Recognition of ribosomal protein bS6m by a helical minibinder

The surface covered by the binder consisted of one helix of the target, the strands beside it and the short loop joining helix to sheet. Nonpolar side chains lined the seam between helix and strands, with polar and charged groups around its rim. The target was small ribosomal subunit protein bS6m from Malacalcyonacea, and the binder was a helical protein of 66 residues. All structures and binding outcomes described here were predicted by a computer model, not measured.

Target sequence: MPRYELSLITRTLNNEGLADVLRRVATLVMEKGGVVRKMENLGQQELPYRMRAHNEWHTYGRYFLFDMDIGPTQLPSFEKELKLDTDLIRPRLVKERPKKKVDEVLHCWTSYKKDSS

Starting binder sequence: DNDDEIEDIIILILLEMALEAYKSGKLSKKDYEEVKEMYRKFKEGKASREEARKVVERLQKKIAKR

Here is the predicted structure of the unmutated complex.
């Protein structure tokens, strides 16, 4: 299964509401036959501009980052269901590329490879 | 603080997802018992976040292979 990075911005919620949102997203990934490898809390932040989602304007949101695997045939339905979640302001899915972690891994290389371009 | 509580919530959810993987046949019974024990220890404050993360990361990787 290909790996993806899922960026989420939740509306302002208490910890119980955040737990519910995170559990719903993780459960949805599993229902689509995928796996959630990691979730990161990036913190509550003022949004760079007011965002409208589900008939409300939001000025603050909490950022999360999921490291996950999901089949590409499931992506359309997964994204559709995320967009319907009223607690999510902005779901964004990016296919994880091998180079995303290259800088963090380079310090462990015992030999450099020439650019293969 | 609120961020500390959220970190615990994340770990608990990831452990819960691993337990669900057993119901789908994506986790062996041996690994399921390991997750159950870590889940209990973490809820009781008897396991660190580092210990719990290591178990989660290893088992989610196994689940991805199945």

The binder's first helix lay along the seam, the loop after it reached the target's loop, and its third helix rested against a strand. Each variant was made from, and compared with, the best design so far, called the parent.

The first variant combined E7P in the first helix with Q60D and K61R in the third. Binder Q60 had rested against target R37, while E7 and K61 had only grazed target N41 and R37, respectively. Computed binding went down sharply, and the binder could not be placed with confidence. Proline may have disrupted the main contact helix, although its effect could not be separated from the other edits.

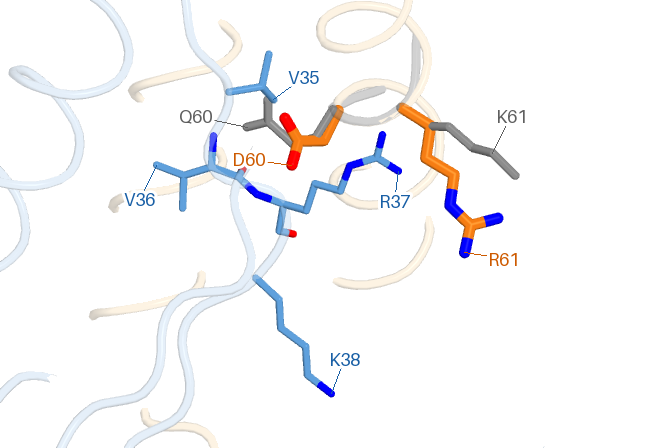
Q60D and K61R, laid onto the parent's pose near target V35 to K38, with old side chains gray, new ones orange and target residues blue. Dashes in these pictures mark polar contacts in a single prediction; only those that persist from model to model count as bonds in the text.

N2S shortened a residue at the start of the first helix that had donated or accepted a hydrogen bond at target N15. The edit was predicted to be tolerated, without a gain, and the parent was retained. Serine made only faint contact with N15, suggesting that this hydrogen bond was dispensable.

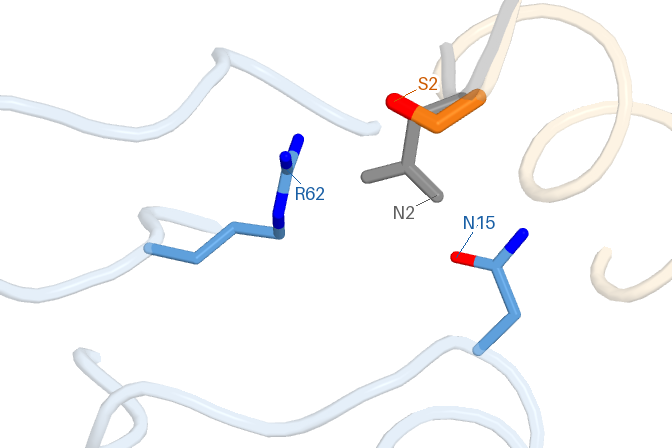
N2S beside target N15 and R62.

N2T changed the same partner of target N15, while E16W replaced a first-helix glutamate that had formed a salt bridge with target R23. This variant was predicted to bind worse. Both new side chains merely brushed the target, and binder K26 lost its hydrogen bond to target G33, although binder M17 gained contact with target V36. Since serine had been tolerated at position 2, the missing charge pair was the likelier cause.

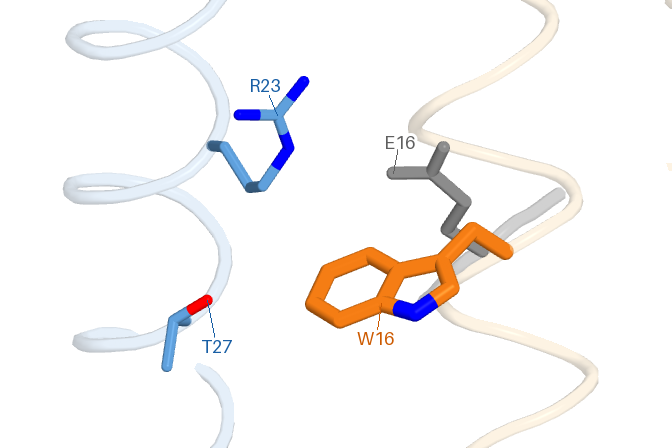
E16W beside target R23 and T27.

I9L, E16D and I63L each altered shape while preserving chemical character. Binder I9 had touched target N15 and A19, E16 had paired with target R23, and I63 had leaned on target V35. Together the edits were predicted to diminish binding. All three positions kept their partners, but binder E5 lost its packing against target N15, and binder K26 its bond to target G33. Small changes of shape may have shifted the binder's seating.

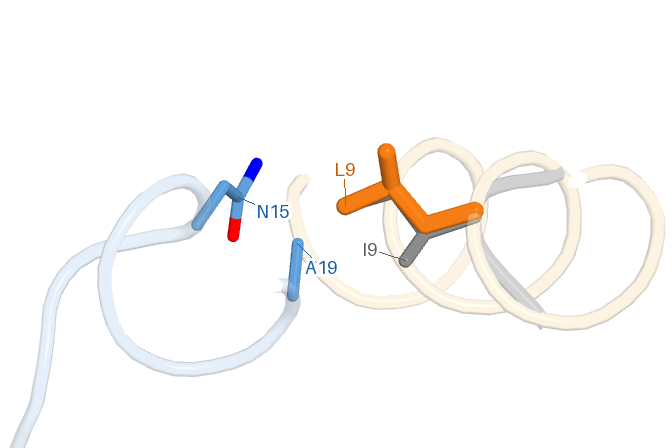
I9L beside target N15 and A19.

K26R exchanged one basic residue for another in the loop after the first helix, where lysine had hydrogen-bonded to the backbone of target G33. Computed binding went up, and this variant became the parent. Arginine bonded to the backbone of both G33 and G34. Its broad guanidinium group, with several hydrogen-bond donors, probably suited a glycine loop whose backbone was unshielded by side chains.

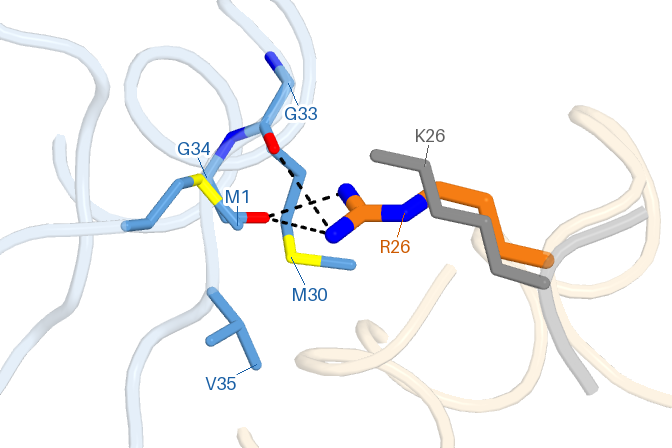
K26R among target M1, M30, G33, G34 and V35.

D3Q, L14F and K61Y came together. Binder D3 had made a hydrogen bond to target N41 and a salt bridge with target R62, L14 had sat against target V36 and M39, and K61 had skimmed target R37. By the model, the variant was less likely to bind. Phenylalanine spread across target V36 to M39, but glutamine lost both polar links and tyrosine found no stable partner. The wider contact at position 14 may have failed to repay the loss at position 3.

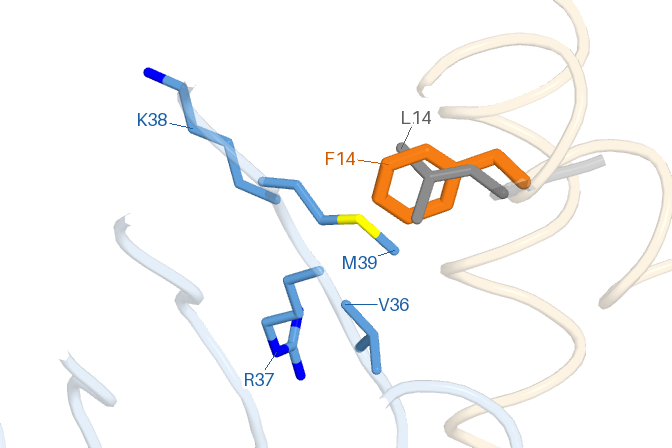
L14F against target V36, R37, K38 and M39.

E5D, I9V and E16Y all faced the target's helix. Binder E5 had hydrogen-bonded to target N15, I9 had touched target N15 and A19, and E16 had paired with target R23. The combination was predicted to be damaging. Aspartate scarcely reached N15, valine kept only A19, and tyrosine made no lasting contact. Despite some gains elsewhere, binder R26 also lost its bond to target G34. Shorter reach and the missing salt bridge could both have contributed.

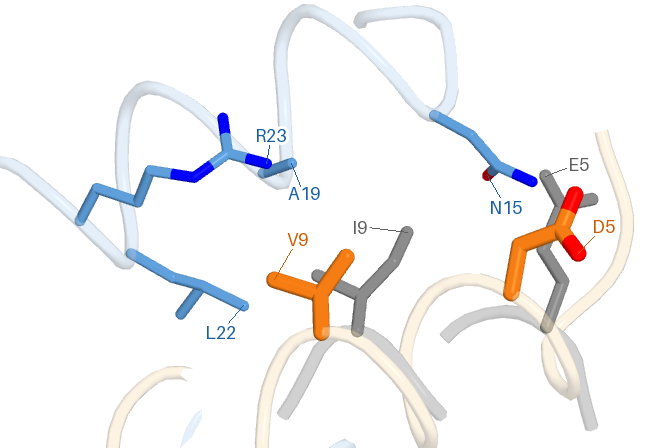
I9V and E5D near target N15, A19, L22 and R23.

E50R reversed a charge on the third helix, at a position with no persistent target contact. Computed binding stayed about the same, and the edit was not carried forward. Arginine found no partner either, so the site was probably too remote for its charge to matter.

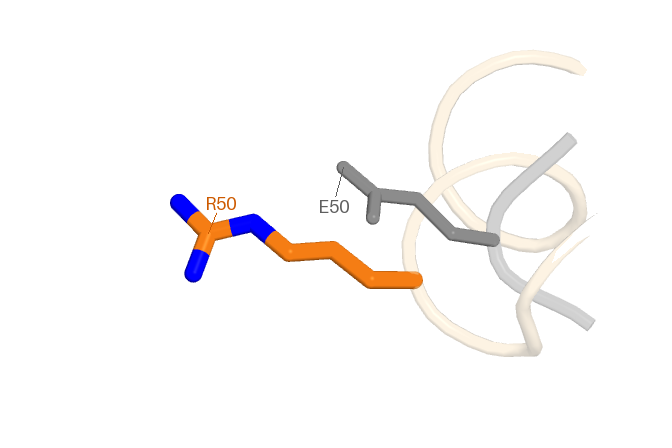
E50R, with no target residue close enough to be drawn.

D3I replaced the aspartate linked to target N41 and R62, and I13L altered a residue in the middle of the first helix, nestled among target A19, L22, R23 and M39. The pair was predicted to bind far worse. Isoleucine could make neither polar link, leucine lost A19, and binder N2 lost its hydrogen bond to target N15. The cost may have come from the polar rim, the altered branching in the seam, or both.

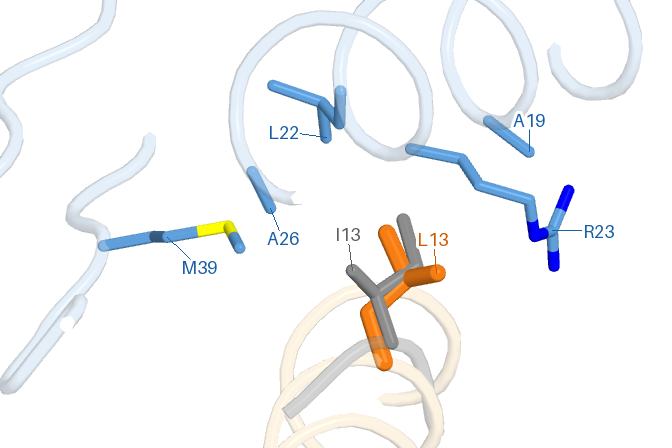
I13L among target A19, L22, R23, A26 and M39.

R26N shortened the side chain bonded to target G33 and G34, while K61Q changed one that had hardly touched target R37. Computed binding went down steeply. Asparagine made no sustained contact, whereas glutamine remained as marginal as lysine. This pointed to position 26, where asparagine could donate hydrogen bonds but was probably too short to reach the target's loop.

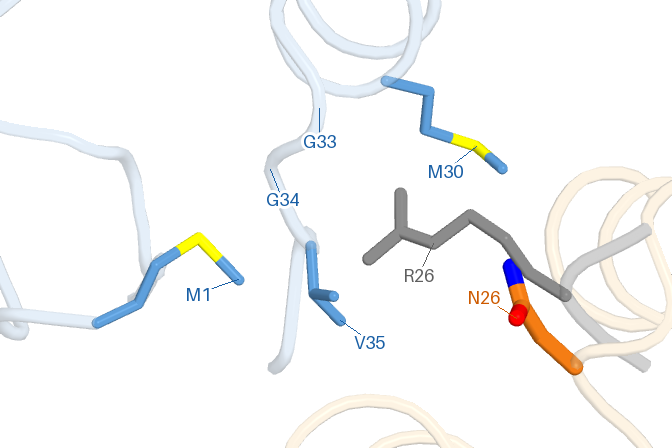
R26N near target M30, G33, G34 and V35.

I13R was paired with K61N. The isoleucine had filled the space among target A19, L22, R23 and M39, and the lysine had lain at the edge of target R37. The model made this variant much less likely to bind and gave it no reliable placement. A plausible reason was the cost of putting a long, positive side chain into a largely nonpolar site beside a target arginine.

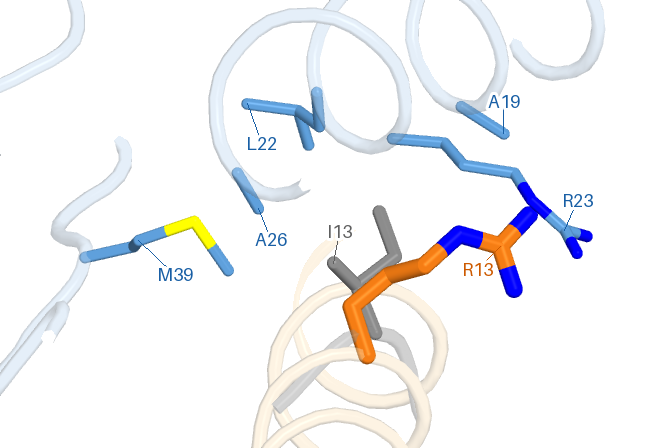
I13R with target A19, L22, R23, A26 and M39.

N2Q, I13G and A21I spanned the first helix. Binder N2 had bonded to target N15, I13 had occupied the seam, and A21 had just reached target M30. The set was predicted to be severely damaging. Glutamine hydrogen-bonded to target N15 and R62, and the new isoleucine settled against M30, but glycine made no stable contact. The gains at the ends probably could not offset an emptied central site and a more flexible helix.

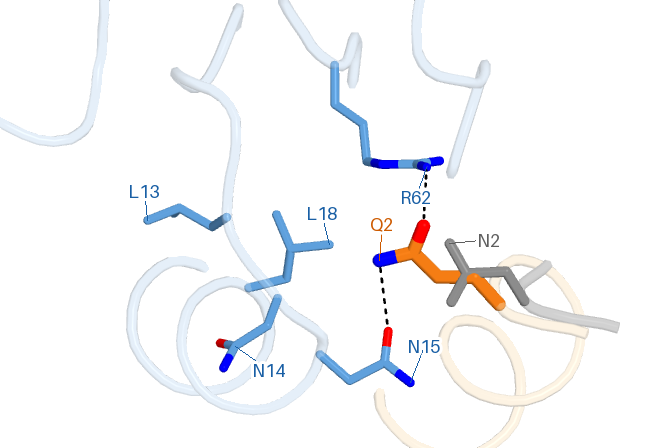
N2Q near target N14, N15, L18 and R62.

N2W put a large aromatic ring in place of the asparagine bonded to target N15. The edit was predicted to diminish binding. Tryptophan only grazed target N15 and R62. Because serine had given up the same hydrogen bond with little effect, poorly accommodated bulk seemed the better explanation.

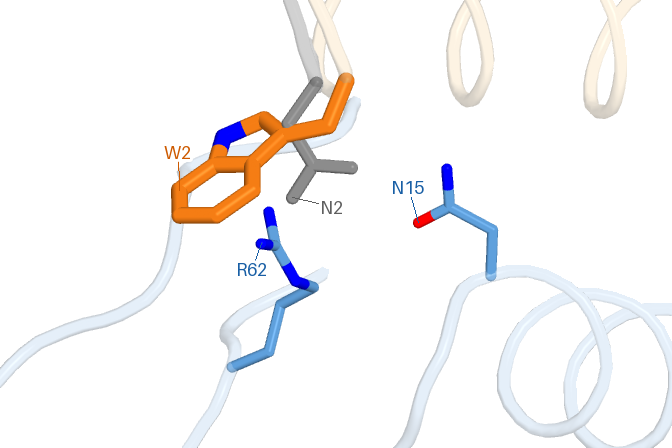
N2W beside target N15 and R62.

D3Y, E5L and I9V changed the early turns of the first helix. Binder D3 had engaged target N41 and R62, E5 had bonded to target N15, and I9 had touched target N15 and A19. Much worse binding was predicted. Tyrosine lost both polar links, leucine touched N15 without a hydrogen bond, and valine retained only A19. Binder I6 also slipped off target R62. Nonpolar surface was apparently a poor substitute for polar partners here.

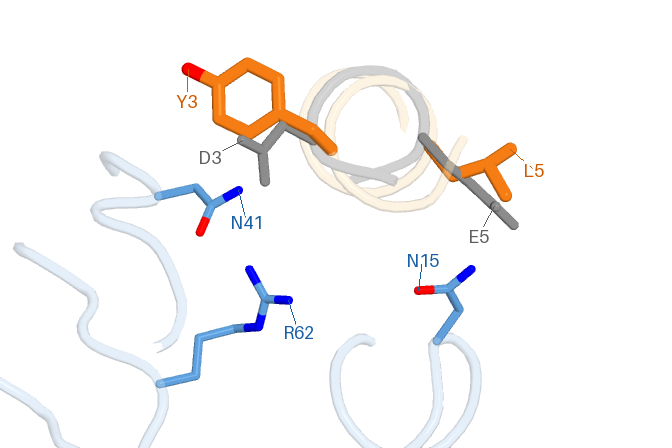
D3Y and E5L near target N15, N41 and R62.

I63V trimmed a third-helix side chain that had rested on target V35. Computed binding was essentially unchanged, and the parent kept its isoleucine. Valine touched the same residue, suggesting that the smaller branched side chain was enough for this patch.

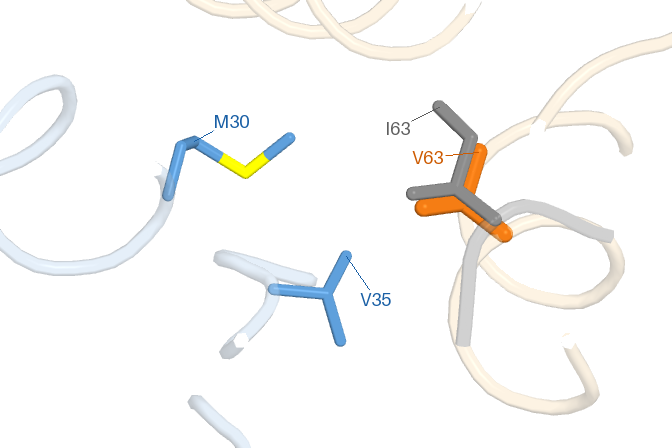
I63V near target M30 and V35.

D3E, I6L and K61A were introduced together. Binder D3 had been linked to target N41 and R62, I6 had lain against target L18, N41 and R62, and K61 had brushed target R37. The edits were predicted to boost binding, and all three passed into the new parent. Glutamate kept both polar links, leucine added target F64, and alanine stayed marginal. Binder E7 and the backbone of binder N2 gained hydrogen bonds to target N41 and N15, respectively, while binder I9 lost N15. This end of the helix may have fitted more closely, but no edit could be credited alone.

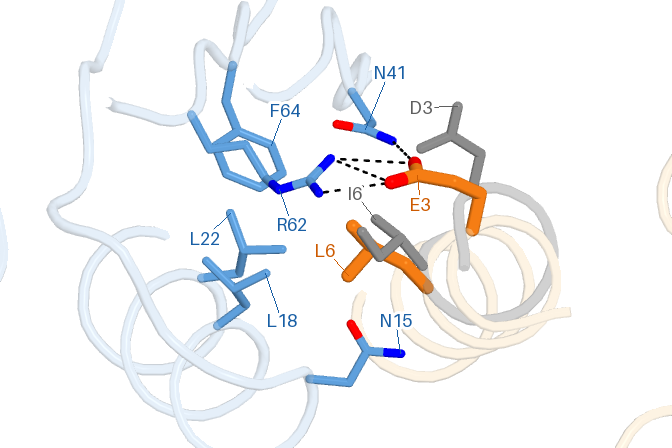
I6L and D3E among target N15, L18, L22, N41, R62 and F64.

E3S and E16L replaced the acids paired with target R62 and R23, respectively, while A64G changed a third-helix residue lightly touching target M1, V35, R37 and D69. Computed binding went down by a wide margin. Both salt bridges disappeared, as did the bond from position 3 to target N41, and binder I13 lost target A19. Glycine's contacts remained faint. The lost charge pairs offered the simplest explanation, though glycine may also have loosened its helix.

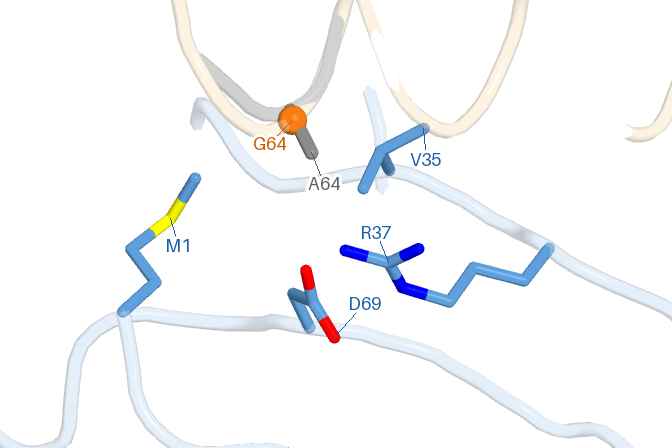
A64G near target M1, V35, R37 and D69.

S24Q, at the end of the first helix, was combined with I63V. The serine had made no regular contact, and the isoleucine had touched target V35. The pair was predicted to be advantageous, and both edits were carried forward. Glutamine hydrogen-bonded to the backbone of target M30, and valine kept V35. Binder R26 now also lay against target G33, and binder L14 and E57 met target K38, with L14 leaving target V36. Since I63V alone had been neutral in an earlier parent, glutamine's longer reach was the likelier source of the gain.

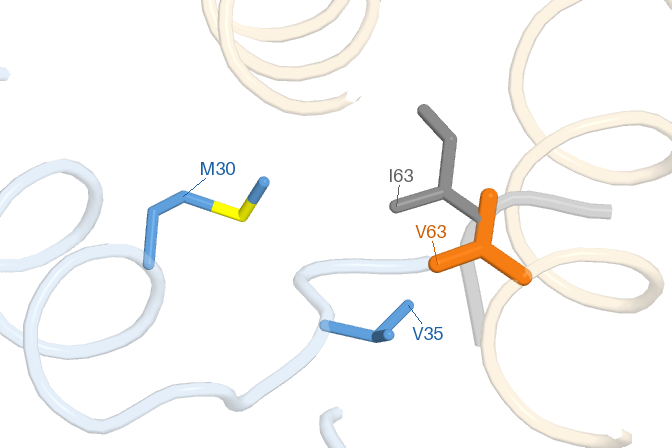
I63V beside target M30 and V35.

E57W replaced the third-helix glutamate lying against target K38. By the model, this variant was less likely to bind. Tryptophan only skimmed target R37, binder L14 moved from target K38 back to V36, binder E7 lost its bond to target N41, and binder R26 lost its packing against target G33. The ring may have nudged the binder out of position, and removing an acid beside a lysine may have added to the cost.

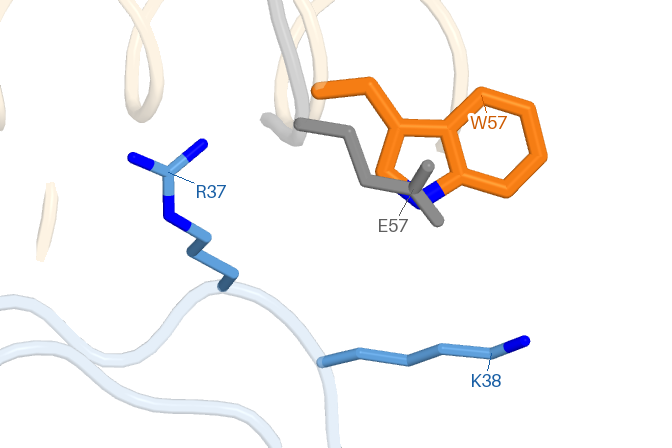
E57W near target R37 and K38.

The best design overall carried D3E, I6L, S24Q, K26R, K61A and I63V. It was predicted to bind far better than the starting design, and its interface was modelled with confidence.

Final binder sequence: DNEDELEDIIILILLEMALEAYKQGRLSKKDYEEVKEMYRKFKEGKASREEARKVVERLQAKVAKR

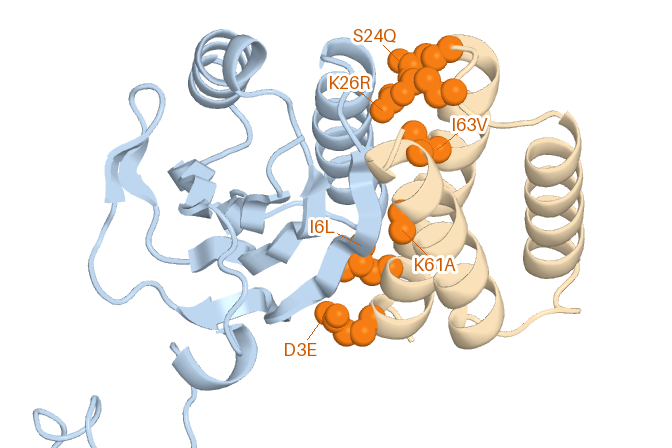
The whole final complex, with the target pale blue, the binder pale orange and side chains that differ from the start as orange spheres.

For this target, the predictions favored a helix that laid nonpolar side chains along the seam: binder L6, I9, I10, L14 and M17, with I13 at the center. Acids flanked this stripe, with binder E3 facing target N41 and R62, E5 facing target N15, and E16 facing target R23. Near the target's loop, the favored side chains were long hydrogen-bond donors able to reach backbone, most clearly binder R26 and probably Q24. On the third helix, either valine or isoleucine at position 63 covered target V35.

The predictions disfavored tryptophan at binder positions 2 and 57. They also went against every variant that replaced binder I9, I13 or E16, removed the acid at position 3, put asparagine at position 26 or brought proline into the first helix, although those edits always came with others. Overall they favored a snug aliphatic center, intact salt bridges on its flanks and polar side chains long enough to reach the target's loop.